# Side-chain requirements of a minibinder against a bacterial SDR family oxidoreductase

The site studied on this bacterial SDR family oxidoreductase poses a mixed chemical problem. It is built largely from loops, where nonpolar side chains lie among backbone groups available for hydrogen bonding, with arginines and lysines nearby. A binder has to cover the nonpolar surface while accommodating its polar neighbours.

The starting design was an 83-residue minibinder with three helices. All structures and binding effects were computational predictions, not experimental measurements. Each mutant was made from the running best and compared with it.

Target sequence: MTDKQVMLITGSRKGIGRHLAETYARRGFIVEGCSRGEAGWEAENYTHHQVDVADERQVKAMISNVAKRHGRIDVVLNNAAIATMNHVLLTPAATANRMLEVNVTGTMLVCRDAAKVMMRRRYGRIVNFTTIVAPIALAGEAIYAASKSAVVTFTRILAFELGQWGITCNSFGATPIMTDMIKGVPQDKIDAVVNGLAIKRLGTPEDCVNVCDFFISPSSDNITGQVIYLGGVT

Starting binder: VREEIIKVIEELKELVEEHNKESYALVNYLFGIDDDDNEDFFEQYFKDFFKEIEENVDFDDEDDLEYLKDLAKLFKKQNLKLR

The two are predicted to dock like this:
Amino acid sequence: MTDKQVMLITGSRKGIGRHLAETYARRGFIVEGCSRGEAGWEAENYTHHQVDVADERQVKAMISNVAKRHGRIDVVLNNAAIATMNHVLLTPAATANRMLEVNVTGTMLVCRDAAKVMMRRRYGRIVNFTTIVAPIALAGEAIYAASKSAVVTFTRILAFELGQWGITCNSFGATPIMTDMIKGVPQDKIDAVVNGLAIKRLGTPEDCVNVCDFFISPSSDNITGQVIYLGGVT
Amino acid sequence: VREEIIKVIEELKELVEEHNKESYALVNYLFGIDDDDNEDFFEQYFKDFFKEIEENVDFDDEDDLEYLKDLAKLFKKQNLKLR
């Protein structure tokens, strides 16, 4: 068993998931990441798994591989998700079902199988990513917001079930984060988002790291079943 | 009626393609979603949407023509702004 903390991050190919994976690898974590495709990047202390989180056998195989190589999983960041933006009358049932499979079932499968490893050492930190849309009504996002609200409820109940093993379970909802993906978004839409926040700026990758640091700290052993949103939701 | 329905369906295909292009970057920006799965998910949405139309539309029914026209109006008016 390694002396380093082991972090599992889903959705680590790009964006905030990649940023978190790179940041924690540089800080000395062993980082195990996943996405359906190849990472397209490399880092010391980072191993990438090609996994669909909605696929129970792929999740089990990944977590078994991580546990066999390291003997531990200390932190899970569940970041993988999918979404569309469509009026409910324009949303096929198959579209809704797939979103629930990835965002809800996928979160559950990773949590369930990682918790079995965490129980051995009676230590764990699970952070499930939600969104600022879950507490607000955003037209076009009924199913996505419902899926992320389900993640919050699931996480709260999971916290009660796993607390006896020193495993904390919390949720994190980011604002939009300044990334390379913003290049296709008109400036007036960016301004509208910023003007809707209590704190009038986009979240940064550092804001995400700050919340994750708080939740995953060894000192945060009495912080469980909680939700933190960036930016101020109203 | 049949020819009119076919014409509206072709209009809908153009509207859905344009909507997907316009919303992909916005959705990824708003929700921080960077996974390859989301690009495939938009493509699958197109297929699923038109599969439902093919399964449920009577090409000789005037009420279904009006329904399809209403769907086209929804695509044209769909609100993408954060509230």
């Amino acid at each position: 068993m390694t002396d380093k903390q082991v972090m599992l991050i889903t959705g680590s190919r790009k964006g905030i998931g990649r940023h978190l994976a790179e940041t924690y690898a540089r800080r000395g974590f062993i980082v195990e990441g996943c996405s359906r495709g190849e990472a397209g990047w490399e880092a010391e202390n980072y191993t990438h798994h090609q996994v669909d989180v909605a696929d129970e056998r792929q999740v089990k195989a990944m977590i078994s591989n991580v546990a066999k190589r390291h003997g531990r999983i200390d932190v899970v960041l569940n970041n993988a998700a999918i979404a569309t933006m469509n009026h409910v009358l324009l949303t096929p049932a198959a579209t809704a079902n797939r979103m629930l499979e990835v965002n809800v079932t996928g979160t559950m499968l990773v949590c369930r199988d990682a918790a079995k490893v965490m129980m051995r050492r009676r230590y764990g930190r699970i952070v499930n990513f939600t969104t600022i849309v879950a507490p607000i009504a955003l037209a076009g996002e009924a199913i996505y917001a419902a899926s992320k609200s389900a993640v919050v409820t699931f996480t709260r109940i999971l916290a009660f079930e796993l607390g006896q093993w020193g495993i904390t379970c919390n949720s994190f909802g980011a604002t939009p984060i300044m990334t390379d993906m913003i290049k296709g978004v008109p400036q007036d839409k960016i301004d509208a988002v910023v003007n809707g926040l209590a704190i009038k700026r986009l979240g940064t990758p550092e804001d995400c790291v700050n919340v994750c640091d708080f939740f995953i700290s060894p000192s945060s052993d009495n912080i469980t079943g909680q939700v933190i949103y960036l930016g101020g939701v109203t | 009626v049949r020819e009119e329905i076919i014409k509206v369906i072709e209009e809908l295909k153009e509207l859905v393609e344009e909507h997907n292009k316009e919303s992909y970057a916005l959705v990824n920006y708003l929700f921080g979603i960077d996974d390859d799965d989301n690009e495939d998910f938009f493509e699958q949405y197109f297929k699923d949407f038109f599969k439902e139309i093919e399964e449920n539309v009577d090409f000789d029914d005037e009420d279904d023509l009006e329904y399809l026209k209403d769907l086209a109006k929804l695509f044209k008016k769909q609100n993408l702004k954060l509230r």

## Helix 2, the binder loop and helix 3

With the starting design as the baseline, Phe49Met lowered predicted affinity for the target. Phe49, in helix 2, had rested against target Leu90 and Pro92, a nonpolar surface suited to a flat ring. The mutant could not be positioned with confidence, so its contacts gave no explanation, and the starting design was kept.

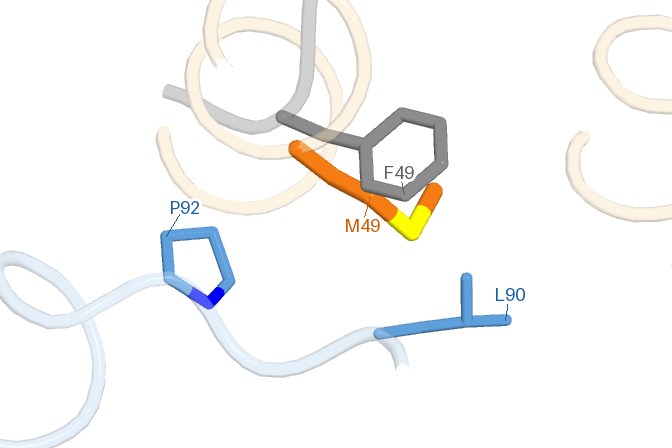
Phe49Met beside target Leu90 and Pro92, with the old side chain in gray, the new one in orange and target residues in blue. Dashes in these pictures mark polar contacts in a single prediction; the discussion ignores those that don't recur across predictions.

The complex formed by the binder bearing Asp34Val + Phe42Tyr was predicted to be about as tight as that of the running best. In the binder loop, Val34 kept the aspartate's contact with target Lys14 and added Gly15. In helix 2, Tyr42 stayed against target Thr84 and hydrogen-bonded to the Ala83 backbone. Binder Tyr45, however, lost its bond to target Asn86, so gains and losses may have cancelled. Neither replacement was retained.

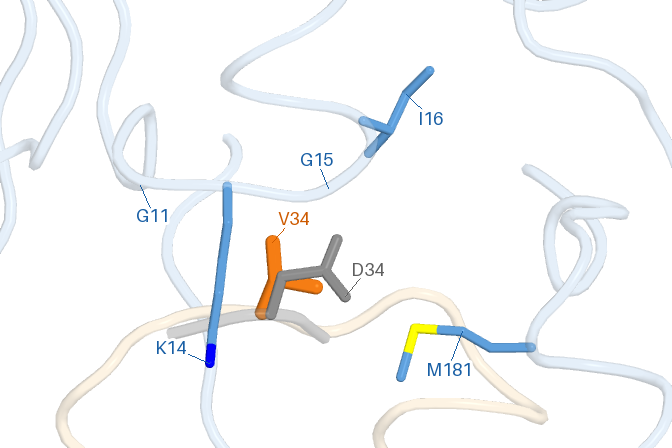
Asp34Val with target Lys14, Gly15 and Ile16.

For Gln78Asn, computed binding remained essentially unchanged. Gln78, in helix 3, had touched target Asn86 and hydrogen-bonded to the His87 backbone, whereas the shorter asparagine made no lasting contact. Those interactions apparently contributed little, and glutamine stayed.

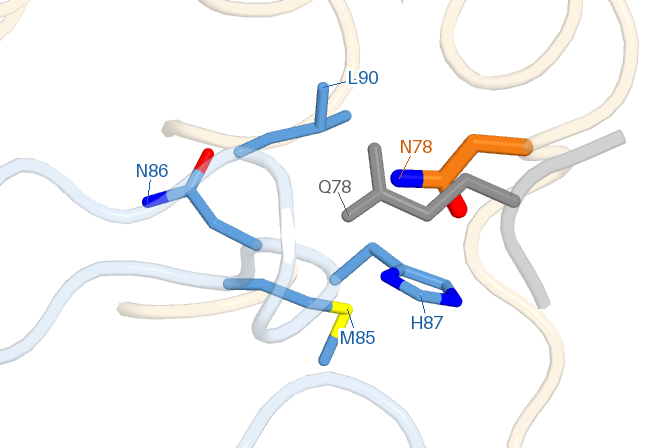
Gln78Asn near target Asn86 and His87.

## The nonpolar pocket around target Pro176

Predicted binding after Tyr29Val + Phe42Leu was on par with that of the running best. Tyr29, in helix 1, had sat among target Pro176, Ile182, Val185, Ile190 and Leu202. The smaller valine kept Ile182 and Val185 and picked up Met181, but lost the rest. Binder Leu42 still lay against target Thr84. The contacts did not explain why the reduced packing was tolerated, and the pair was not adopted.

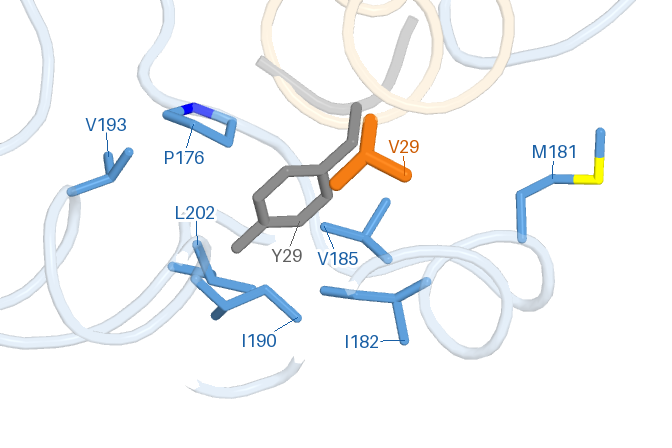
Tyr29Val among target Pro176, Met181, Ile182, Val185 and Ile190.

Once Tyr29Phe + Phe42Tyr was introduced, the modelled interaction was strengthened. Binder Phe29 kept the tyrosine's partners and also reached target Val193, while binder Tyr42 simply packed against target Thr84. Removing a hydroxyl from nonpolar surroundings could have eased burial of the ring, but neither replacement was tested alone, so neither could be credited. Both were carried forward.

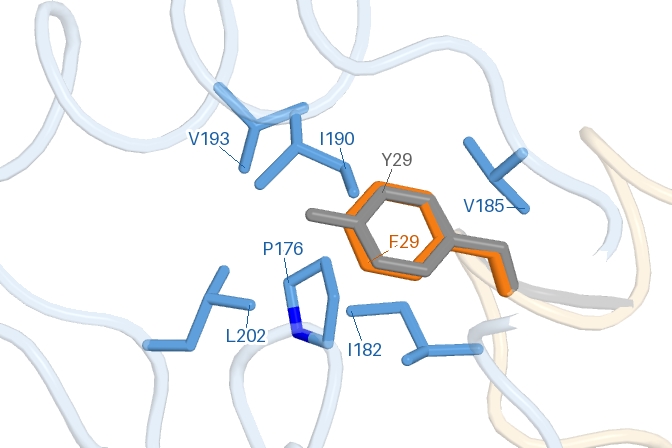
Tyr29Phe among target Pro176, Ile182, Val185, Ile190, Val193 and Leu202.

## The target segment from Thr84 to Thr95

Relative to this new running best, Tyr45Thr lowered predicted affinity. Tyr45, in helix 2, had packed against target Asn86, Pro92 and Thr95 while hydrogen-bonding to Asn86 and the Leu90 backbone. Threonine touched target Thr84, Pro92 and Thr95 and bonded to Thr95, but appeared too short to reach the tyrosine's polar partners. Binder His19 also lost its bonds to target Met85 and Asn86. Tyrosine was kept.

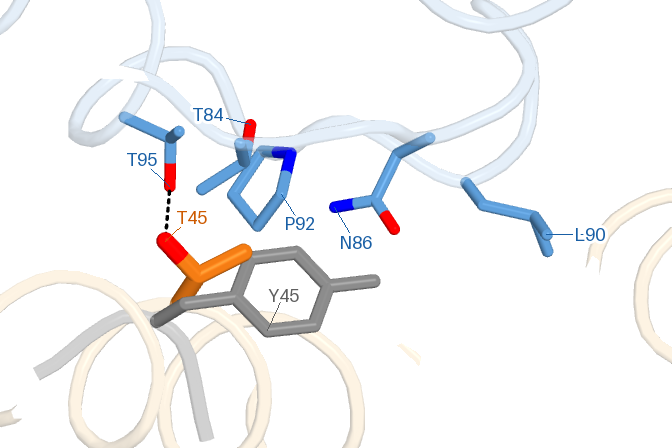
Tyr45Thr with target Thr84, Asn86, Leu90, Pro92 and Thr95.

The complex bearing Ala25Met + Tyr45Leu was predicted to be looser than that of the running best. In helix 1, Met25 extended the alanine's contact with target Gly184 to Val185. Binder Leu45 touched only target Thr84 and Thr95, and its side chain could form no hydrogen bonds. That loss was a plausible cause, although the pair did not separate the effects. Both replacements were discarded.

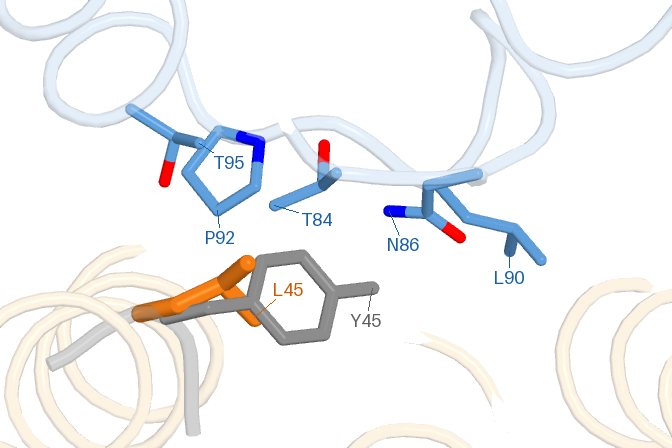
Tyr45Leu, from the double mutant, with target Thr84, Asn86, Leu90, Pro92 and Thr95.

With Leu26Arg, computed binding held at about the same level. Like the leucine, this helix 1 arginine lay against target Met85, presumably through its aliphatic stem. It also brought a positive charge near target Lys189, and binder His19 lost its bond to target Asn86, yet no net penalty emerged. Leucine remained.

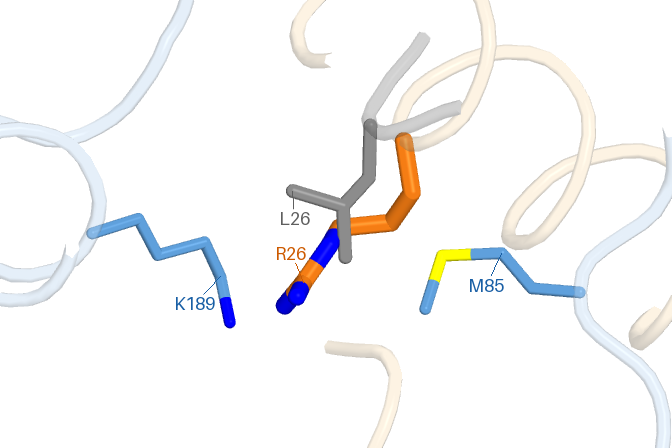
Leu26Arg between target Met85 and Lys189.

Predicted binding after Tyr45Leu alone was far worse than that of the running best. Leucine preserved the packing on target Pro92 and Thr95 but gave up the bonds to Asn86 and the Leu90 backbone, suggesting that nonpolar contact was insufficient here. The milder loss in the double mutant hinted that binder Met25 had partly compensated. The replacement was rejected.

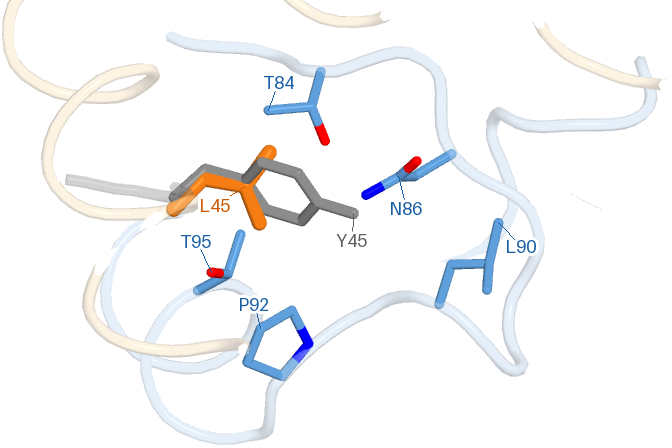
Tyr45Leu alone, with target Asn86, Leu90, Pro92 and Thr95.

## The binder loop and the adjoining helix 2

Once Asp34Tyr was made, the modelled interaction was preserved as in the running best. The ring kept the aspartate's contacts with target Lys14 and Gly15 and extended to Met181. As with valine earlier, this loop position seemed to tolerate losing its charge without profiting from extra packing. Aspartate was retained.

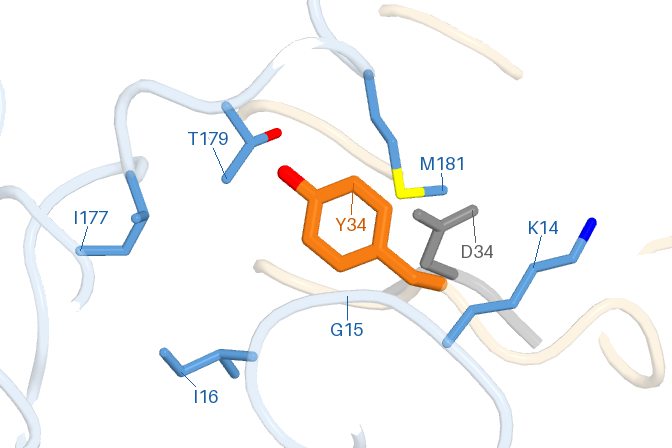
Asp34Tyr with target Lys14, Gly15 and Met181.

Against the same baseline, Gly32Asn raised predicted affinity. Gly32, in the binder loop, had only grazed target Ile16. Asparagine hydrogen-bonded to the backbone of target Thr175 and Ile177 and packed against Pro176 and Ile177. A short amide can both donate and accept hydrogen bonds, and it probably satisfied backbone groups that glycine had left unused. This mutant became the running best.

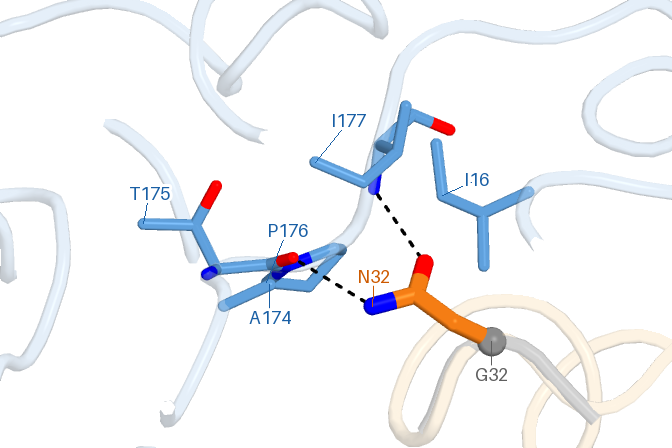
Gly32Asn beside target Thr175, Pro176 and Ile177.

The complex bearing Tyr45Glu was predicted to be looser than that of the running best. Glutamate hydrogen-bonded to target Thr84 and Asn86 and touched Pro92 and Thr95, so a bond to Asn86 was apparently not enough. Like threonine and leucine, it lacked the ring, the packing on Asn86 and the bond to the Leu90 backbone, whose carbonyl would need a donor. Tyr45 again stayed in the binder.

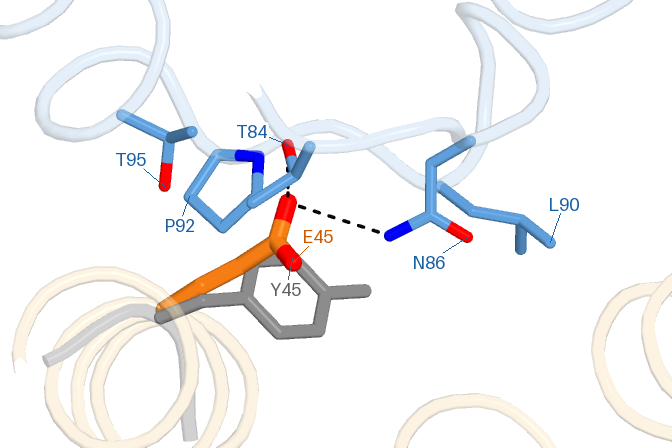
Tyr45Glu with target Thr84, Asn86, Leu90, Pro92 and Thr95.

## The Leu90 patch and the flanks of the binder loop

For Phe75Met, computed binding improved relative to the running best. Both side chains packed against target Leu90 from helix 3, and the mutant gained a hydrogen bond from the backbone of binder Lys81 to target Lys189. The flexible methionine may have let the helix settle differently, but the local contacts did not explain the gain. Met75 was carried forward.

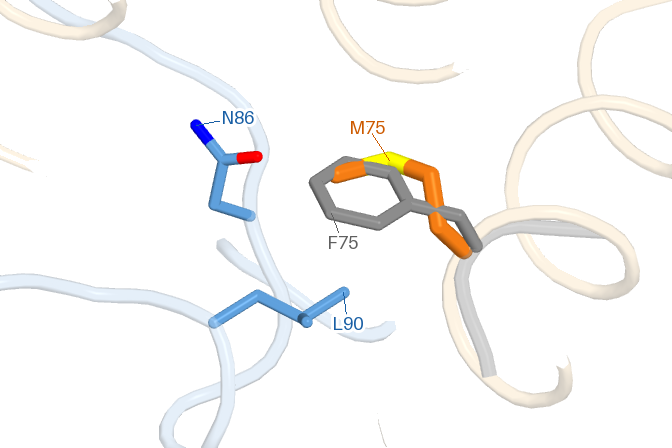
Phe75Met near target Asn86 and Leu90.

Predicted binding after Leu30Ile matched that of the running best. Leu30, in helix 1, had made only glancing contact with target Met85, Thr131, Pro176 and Val193. Isoleucine packed against target Leu138 instead, and binder Asp34 gained a bond to the backbone of target Ile16. Either aliphatic shape appeared adequate, and leucine was kept.

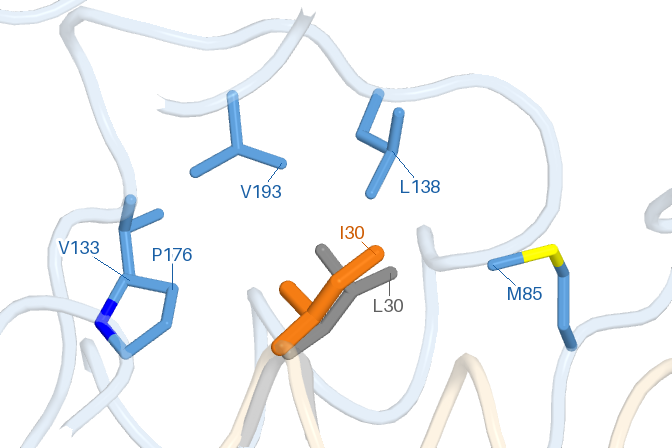
Leu30Ile among target Met85, Leu138, Pro176 and Val193.

Once Asp36Val was introduced, the modelled interaction stayed much as before. Binder Asp36, in helix 2, had formed salt bridges with target Arg13 and Lys14, whereas valine only packed against Arg13. Such charge pairs often yield little net energy when water competes for them, which may have been the case here. The replacement was not adopted.

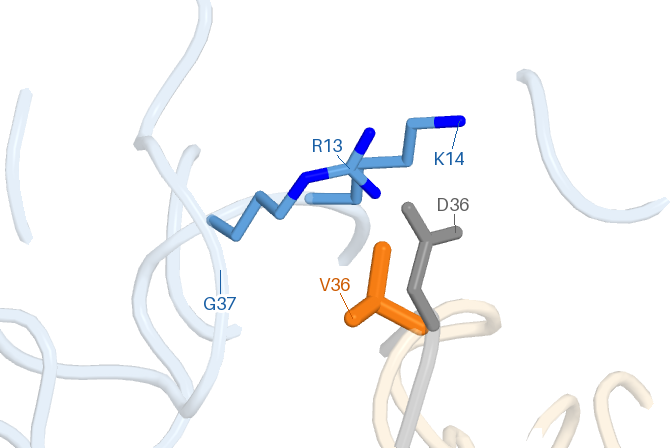
Asp36Val beside target Arg13 and Lys14.

With the running best as the baseline, Leu74Phe sharply lowered predicted affinity. Leu74, in helix 3, had fitted against target His87, Leu89 and Leu90. Phenylalanine lost Leu89, while binder Gln78 lost a bond to target Asn86 and binder Ala25 left target Gly184. The larger, rigid ring probably fitted poorly and shifted the binder. Leucine was retained.

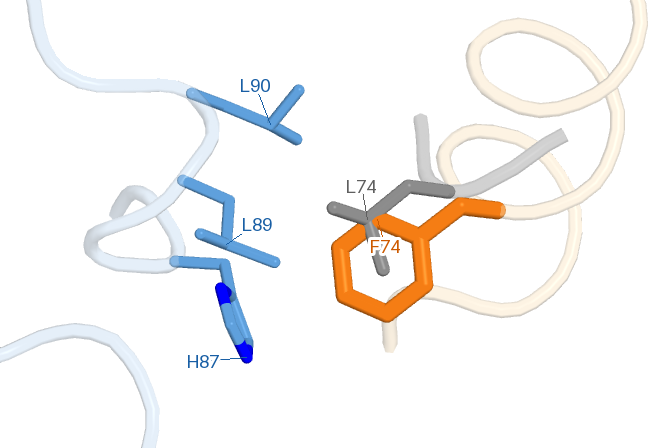
Leu74Phe against target His87, Leu89 and Leu90.

## The resulting interface

The best design overall carried Tyr29Phe + Gly32Asn + Phe42Tyr + Phe75Met. It was predicted to bind far better than the starting design, and its interface was modelled with confidence.

Final binder: VREEIIKVIEELKELVEEHNKESYALVNFLFNIDDDDNEDFYEQYFKDFFKEIEENVDFDDEDDLEYLKDLAKLMKKQNLKLR

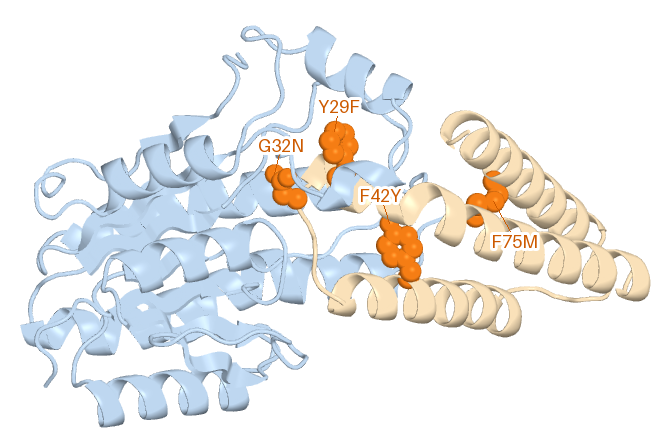
The final complex, with the target in pale blue, the binder in pale orange and the side chains that differ from the start as orange spheres.

The predictions favored a binder that encloses the target segment from Asn86 to Pro92. This called for tyrosine at binder position 45, combining ring packing with hydrogen bonds, and for Phe49, Leu74 and Met75 around target Leu90. At the target loop around Pro176, they favored binder Asn32 to engage the backbone and Phe29 in the nonpolar pocket, although Phe29 was assessed only together with Tyr42. Binder Phe31 and Phe41 also packed broadly but were never varied.

Binder positions 26, 30, 34, 36 and 78 tolerated the replacements tried, and neither extra packing nor lost salt bridges there moved predicted binding appreciably. The changes the predictions argued against were threonine, leucine or glutamate at position 45, phenylalanine at 74 and, with less structural certainty, methionine at 49.